# Designing a minibinder for Ixodes acireductone dioxygenase

The target is Fe(2+)-requiring acireductone dioxygenase from Ixodes: MFRSLNFHLFFLKASSTEDGERELQSLMQQLGWYRKRDEIMDPNISMDKKTLQAMGGEHRHPDMEVRYIKQGACYFDVRDSQDRWVRIEVSAGDHIVLPPKIYHRFNPSIIKEVTVMCIIVPEGFTYTAEFRET

Starting binder: MEEKSFEEIIEEAAEEVEEQMDDFRKRVRFEDDDEDEADRWMESQMEEIILRLIQNRKMSDSAAEELRARMRRASEEFREEFARRRR

The two are predicted to dock like this:
Amino acid sequence: MFRSLNFHLFFLKASSTEDGERELQSLMQQLGWYRKRDEIMDPNISMDKKTLQAMGGEHRHPDMEVRYIKQGACYFDVRDSQDRWVRIEVSAGDHIVLPPKIYHRFNPSIIKEVTVMCIIVPEGFTYTAEFRET
Amino acid sequence: MEEKSFEEIIEEAAEEVEEQMDDFRKRVRFEDDDEDEADRWMESQMEEIILRLIQNRKMSDSAAEELRARMRRASEEFREEFARRRR
């Protein structure tokens, strides 16, 4: 089911974070995945250069990527079938699913408010990112 | 609590699909005016919303089939209208 998806923002119009959490729990149960950690991004606190480069670098990986926005809003950039950027805005209550091997980047420098993003991973997850050469 | 008719169940689900798709369109920005690419993204997202609604609302097979048929017709009408405006 989810392996055939290009990607999607499931329940983009959540009336509350409780609704968003319920939908995330349903997805996690279906996948057998779990919340590994939360990433907290504050636009008023400078991130170090290494972290910014790692997040902002265009990359891909063999695993499907699942992220949930617990608070705030942020942007995911993904490559379309013609290798052009598509920008996707996600906000509190939303989750986003990126299909395997799609090139993407995350730009924290354009975040406008404190944002909390939950990282959802499968059991035995091993990070294997392949950065795209520019 | 009133029992919902077959038609009411379908109409409520279809309204939610449309609301979710309207929100998705506002959140996604394409670099170019590539109608074929945009259509692929909208179709993929709509199918996922439909699948999740069928599951979450425990829709019968017949209700699910009618919802899919209704949304296919809506999708075709939207693409036709969009193409006319882009010419």
């Amino acid at each position: 089911m989810f392996r055939s998806l290009n990607f999607h923002l499931f329940f983009l119009k959540a009336s509350s974070t409780e609704d968003g959490e319920r939908e995330l729990q349903s997805l996690m149960q279906q996948l057998g995945w779990y919340r590994k950690r939360d990433e907290i991004m504050d636009p008023n606190i400078s991130m170090d250069k290494k972290t910014l480069q790692a997040m902002g670098g265009e990359h891909r990986h063999p695993d499907m990527e699942v992220r949930y926005i617990k608070q705030g809003a942020c942007y995911f950039d993904v490559r379309d079938s013609q290798d052009r950027w598509v920008r996707i805005e996600v906000s509190a209550g939303d989750h986003i699913v990126l299909p395997p091997k799609i090139y993407h980047r995350f730009n924290p420098s354009i975040i406008k408010e404190v944002t909390v993003m939950c990282i959802i991973v499968p059991e035995g997850f091993t990070y294997t990112a392949e950065f795209r050469e520019t | 609590m009133e029992e919902k008719s077959f038609e009411e169940i379908i109409e409520e689900a279809a309204e939610e699909v449309e609301e979710q798709m309207d929100d998705f369109r506002k959140r996604v920005r394409f670099e170019d005016d590539d109608e074929d690419e945009a259509d692929r993204w909208m179709e993929s997202q709509m199918e996922e919303i439909i699948l999740r609604l069928i599951q979450n609302r425990k829709m019968s097979d017949s209700a699910a089939e009618e919802l899919r048929a209704r949304m296919r017709r809506a999708s075709e009408e939207f693409r036709e209208e969009f193409a006319r405006r882009r010419r």

All structures and binding effects described here are computed, not measured.

## Mutant 1

The binder's loop residue Asp34 forms a salt bridge with target Arg84, while Trp41 in helix 2 rests against target Phe7, Val78, Val86 and Ile88. What does Asp34→Trp/Trp41→Ser do?

It is predicted to impair binding greatly, and no reliable complex emerges. Losing the charge pair, the large hydrophobic ring or both could be responsible.

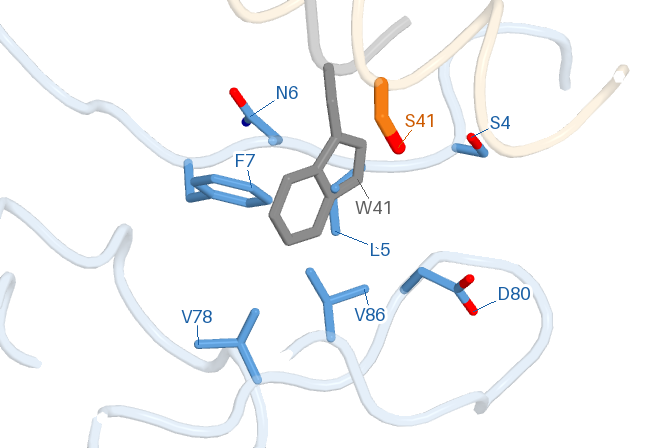
Trp41→Ser near target Phe7, Val78 and Val86, with the old side chain gray, the new orange and target residues blue. Throughout, dashed lines are the polar contacts of just the one model drawn; the description keeps to bonds found in a majority of the models.

## Mutant 2

Binder strand residue Phe30 touches target Val86, Asp34 pairs with target Arg84, Glu37 hydrogen-bonds to target Ser81 beside Asp80, and Leu53 grazes target Phe11. How does Phe30→Leu/Asp34→Asn/Glu37→Lys/Leu53→Asp fare?

The calculation strongly disfavors it and cannot place the binder reliably. Lysine might complement target Asp80, but any benefit is hidden in this combination.

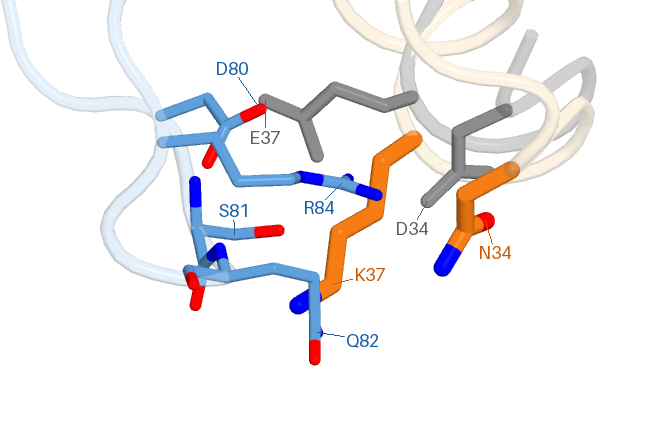
Glu37→Lys/Asp34→Asn overlaid on the baseline pose, near target Asp80, Ser81 and Arg84.

## Mutant 3

Binder loop residue Glu31 contacts target Arg84 and hydrogen-bonds to the target's Trp85 backbone; Arg40 in helix 2 bonds to target Ser81. What follows from Glu31→Asp/Arg40→Glu?

Predicted binding is impaired. Asp31 keeps only the Arg84 contact, Glu40 finds no steady partner, and binder Asp32 loses its salt bridge to Arg84. The thinner polar network probably explains the decline.

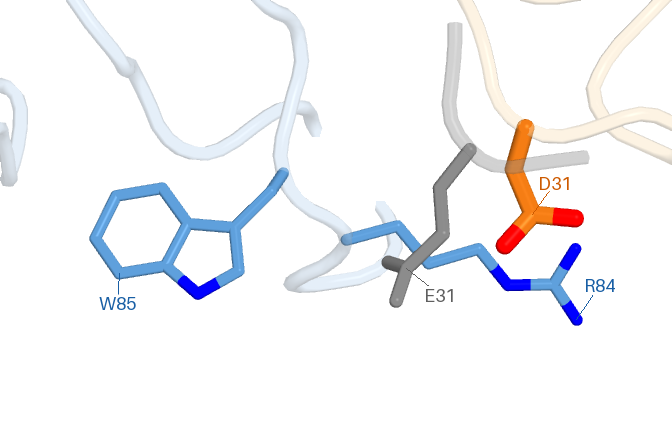
Glu31→Asp beside target Arg84 and Trp85.

## Mutant 4

Asn56, in the binder's helix 2, hydrogen-bonds to target Glu23. What happens with Asn56→Lys?

It is predicted to improve binding and becomes the baseline. Lys56 lies against Glu23 and forms a salt bridge, while binder Glu48 gains contact with target Phe7. A positive charge likely suits the target's carboxylate better than a neutral amide does.

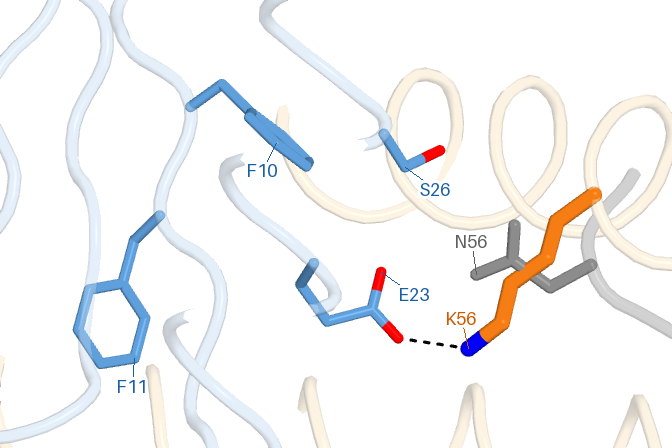
Asn56→Lys near target Glu23 and Ser26.

## Mutant 5

The ring of binder Phe30 sits against target Val86. What is the effect of Phe30→Asn?

It is heavily disfavored by the calculation, with no dependable docking. As the only mutation, it suggests that a small polar amide cannot replace the ring's hydrophobic packing.

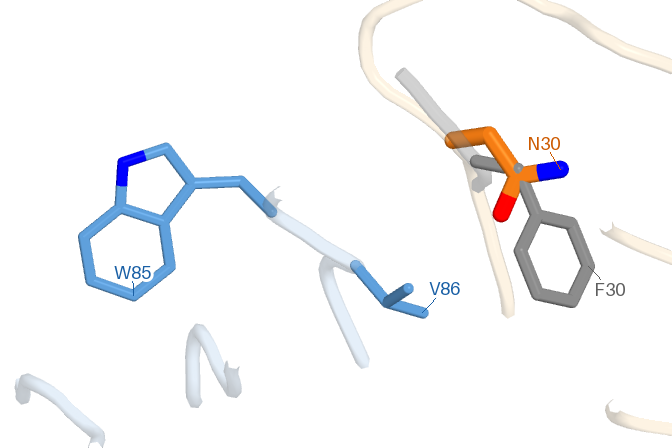
Phe30→Asn beside target Trp85 and Val86.

## Mutant 6

Binder Glu19 and Arg25 in helix 1 make no lasting target contact. Strand residue Val28 skims target Val86, Arg87 and Ile88, and Glu48 in helix 2 meets target Phe2, Phe7 and Phe10. What about Glu19→Arg/Arg25→Leu/Val28→Ile/Glu48→Met?

The calculation favors it, and all four mutations enter the baseline. Ile28 settles against target Val86, Met48 adds target Leu5 to the phenylalanine contacts, and binder Arg52 gains hydrogen bonds to target Ser26 and Gln30. Arg19 and Leu25 remain unengaged. Better hydrophobic matching is plausible, though no mutation is tested alone.

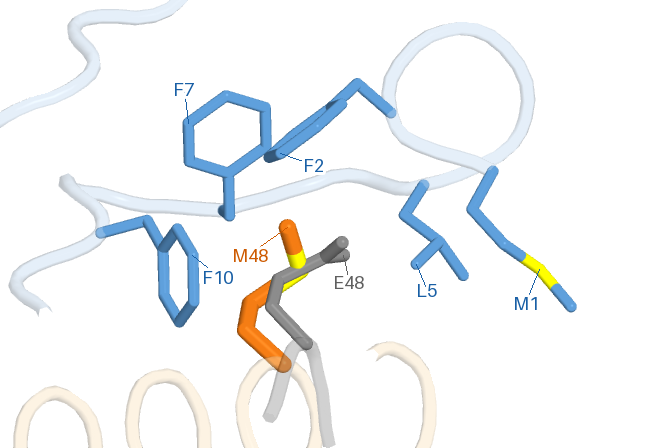
Glu48→Met among target Phe2, Leu5, Phe7 and Phe10.

## Mutant 7

Binder Ile28 touches target Val86, and Lys56 pairs with target Glu23. Where does Ile28→Phe/Lys56→Asn lead?

Predicted binding is severely impaired. The binder docks differently, with Phe28 against target Phe10, Arg79 and Asp80, and Asn56 lacking a steady partner. The ring may be too bulky for the original site, although the lost salt bridge could also matter.

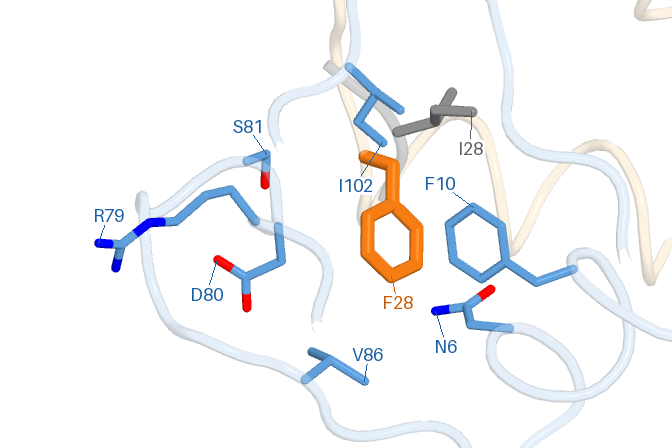
Ile28→Phe near target Phe10, Arg79 and Asp80, with the baseline overlaid on the mutant's pose.

## Mutant 8

Binder Phe30 still leans on target Val86. How does Phe30→Asp compare?

The calculation sharply disfavors it and finds no convincing arrangement. As with asparagine, hydrophobic packing is probably lost, and burying a charge would add to the cost.

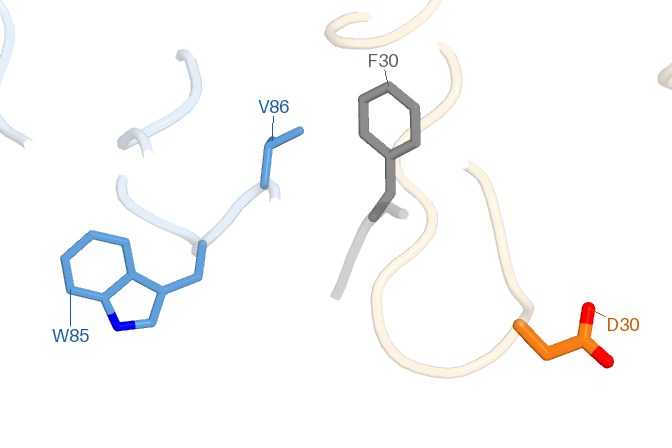
Phe30→Asp overlaid on the baseline pose, beside target Trp85 and Val86.

## Mutant 9

Phe24 in binder helix 1 touches target Phe11 and Ile88. Binder Arg29 pairs backbones with target Arg87, Arg40 bonds to target Ser81, and Gln45 touches target Phe11 and bonds to its backbone. What comes of Phe24→Tyr/Arg29→Tyr/Arg40→Asn/Gln45→Met?

It is predicted to impair binding greatly, leaving the geometry uncertain. Methionine lacks glutamine's hydrogen-bonding amide, and Tyr24 brings a hydroxyl to a nonpolar patch, but neither can be singled out.

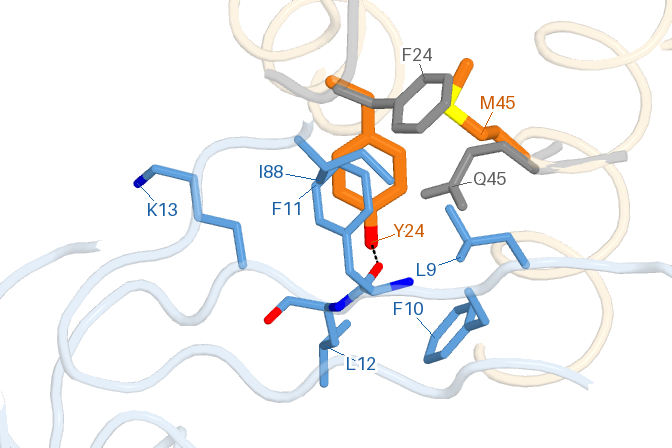
Phe24→Tyr/Gln45→Met near target Phe11 and Ile88.

## Mutant 10

Asp23 in binder helix 1 touches target Lys13 and lies near target Asp94, another negative charge. Ser44 in helix 2 bonds to the target's His8 backbone. What does Asp23→Tyr/Ser44→Asn do?

The pair is predicted to improve binding and joins the baseline. Tyr23 contacts target Phe11, Lys13 and Asp94 and hydrogen-bonds to Ser91 and Asp94. Asn44 both touches and bonds to target His8, while binder Phe24 loses target Ile88. Relieved repulsion and added packing probably help, though each mutation's share is unknown.

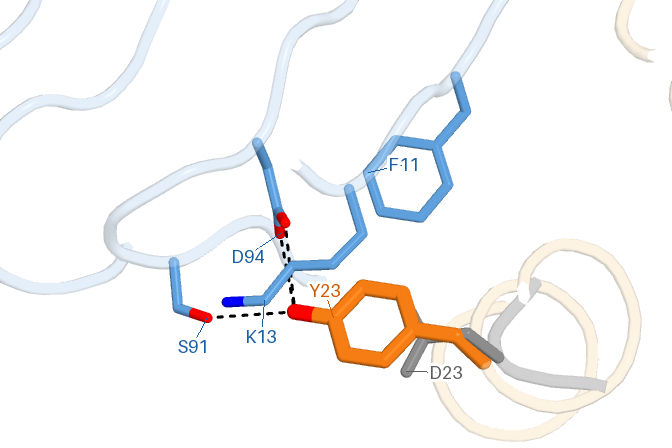
Asp23→Tyr among target Phe11, Lys13, Ser91 and Asp94.

## Mutant 11

On the binder's strand, Ile28 meets target Val86 and Ile88, and Arg29 pairs backbones with target Arg87. How does Ile28→Lys/Arg29→Trp fare?

It is strongly disfavored by the calculation, and no trustworthy complex results. A charge facing hydrophobic residues, or a bulky ring next door, may disturb strand pairing.

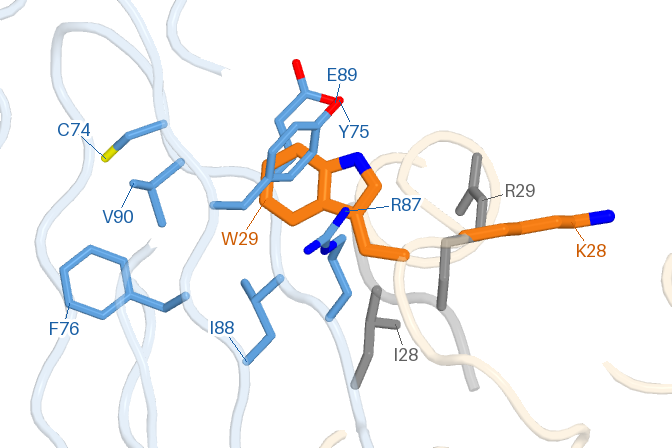
Ile28→Lys/Arg29→Trp overlaid on the baseline pose, near target Arg87 and Ile88.

## Mutant 12

Binder Phe30 contacts target Val86, and Glu31 meets target Arg84 and Trp85. In helix 2, Glu37 and Gln55 hydrogen-bond to target Ser81 and Gln30, respectively. What follows from Phe30→Leu/Glu31→Asp/Glu37→Gly/Gln55→Asn?

Predicted binding is greatly impaired, and the binder's placement is unresolved. Every replacement is smaller, so several partners may fall out of reach; glycine may also loosen the helix.

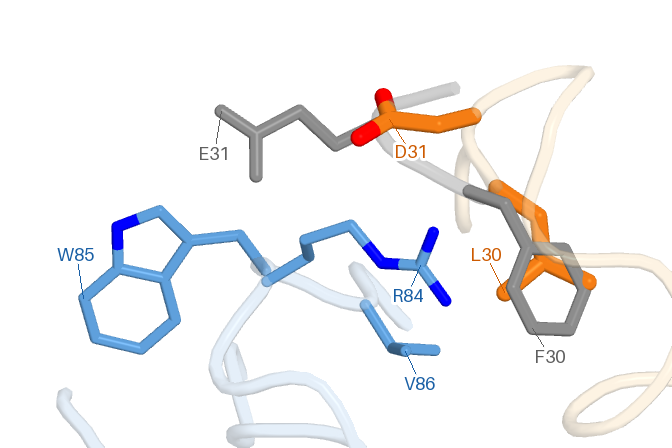
Phe30→Leu/Glu31→Asp overlaid on the baseline pose, beside target Arg84, Trp85 and Val86.

## Mutant 13

Gln45 in binder helix 2 touches target Phe11 and bonds to its backbone. What happens with Gln45→Tyr?

The calculation disfavors it. Tyr45 keeps both interactions, but binder Tyr23 and Asn44 lose hydrogen bonds to target Ser91 and His8, and binder Arg27 loses its salt bridge to target Asp94. The larger ring may nudge the interface out of alignment.

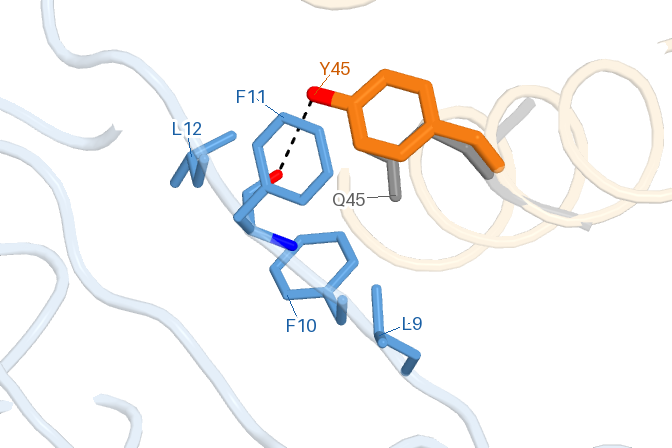
Gln45→Tyr near target Leu9, Phe10 and Phe11.

## Mutant 14

Binder Trp41 nestles against target Leu9, Val78 and Val86. What is the effect of Trp41→Glu?

It is predicted to impair binding severely. Glu41 touches and bonds to target His8 instead, and binder Arg27 loses its links to target Ser91 and Asp94. A carboxylate apparently cannot replace the indole covering this hydrophobic patch.

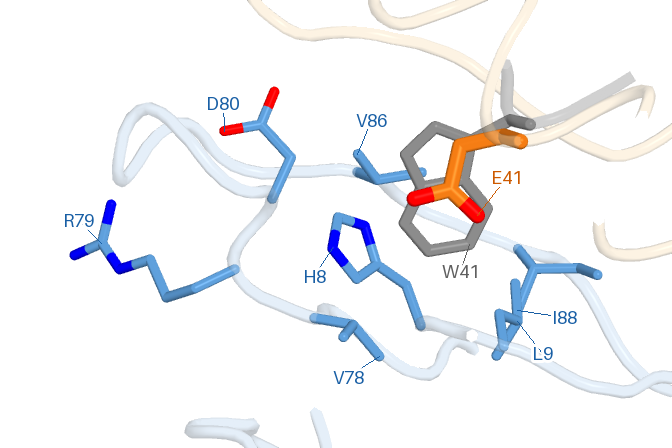
Trp41→Glu near target His8, Leu9, Val78 and Val86.

## Mutant 15

Arg27 in binder helix 1 engages target Phe11, Glu89, Ser91 and Asp94. Binder Ile28 and Trp41 cover the patch around target Val86, and Glu37 bonds to target Ser81. What about Arg27→Phe/Ile28→Asn/Glu37→Ser/Trp41→His?

The calculation heavily disfavors it and yields no credible docking. Removing a salt bridge while making two hydrophobic positions more polar is a likely explanation.

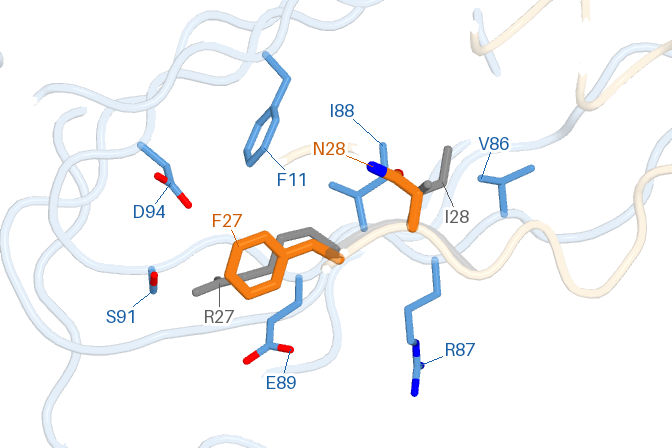
Arg27→Phe/Ile28→Asn overlaid on the baseline pose, near target Val86, Ile88 and Asp94.

## Mutant 16

Gln20 in binder helix 1 touches target Leu12 and Lys13, bonding to the latter's backbone, while Glu31 meets target Arg84 and Trp85. Where does Gln20→Gly/Glu31→Asp lead?

It is predicted to impair binding greatly. Gly20 has no steady contact, Asp31 retains only backbone pairing with Trp85, and binder Arg27 loses its salt bridge. Shorter reach and a more flexible helix may both contribute.

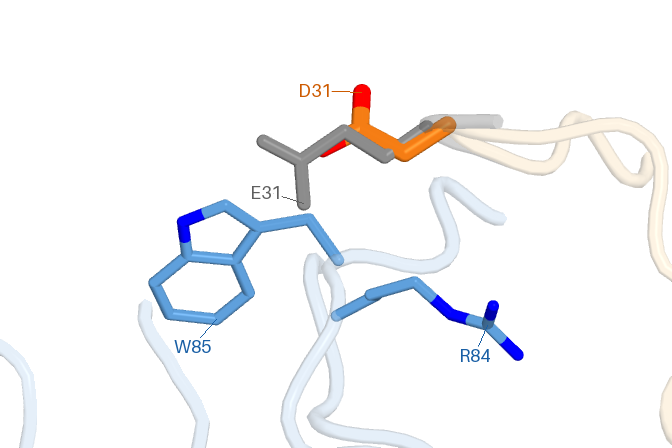
Glu31→Asp beside target Arg84 and Trp85.

## What this target wants from a binder

The best design is mutant 10, carrying Glu19→Arg/Asp23→Tyr/Arg25→Leu/Val28→Ile/Ser44→Asn/Glu48→Met/Asn56→Lys. Its interface is confidently modelled, and it is predicted to bind far better than the starting binder.

Final binder: MEEKSFEEIIEEAAEEVERQMDYFLKRIRFEDDDEDEADRWMENQMEMIILRLIQKRKMSDSAAEELRARMRRASEEFREEFARRRR

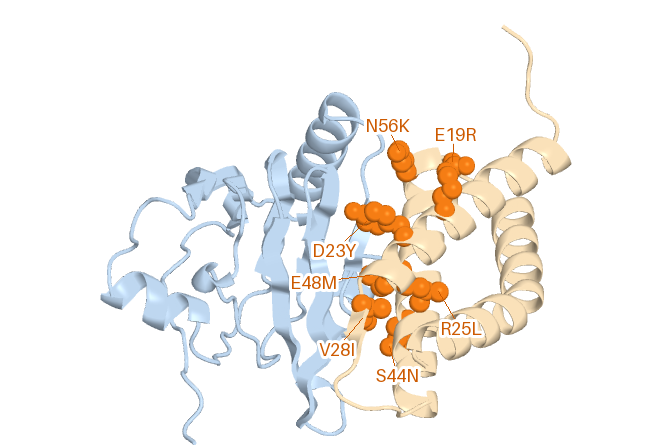
The final complex, with the target pale blue, the binder pale orange and mutated side chains as orange spheres.

The predictions favor hydrophobic cover around target Val86, supplied by the binder's aromatic Phe30 and Trp41 and aliphatic Ile28. Alongside, binder residues 27, 29 and 31 pair backbones with the target's strand. Binder Met48 appears to suit the patch around target Leu5 and Phe10.

Around this core, they favor complementary charges: binder Lys56 and Arg52 at target Glu23, binder Arg27 at target Asp94, and binder Asp32 and Asp34 at target Arg84. Binder Gln20, Tyr23, Asn44 and Gln45 combine packing with hydrogen bonds.

Single mutations argue against small polar or acidic residues at binder position 30, glutamate at 41 and tyrosine at 45. Less directly, combined mutations suggest avoiding polar or aromatic residues at 28 and shorter side chains at 20 and 31.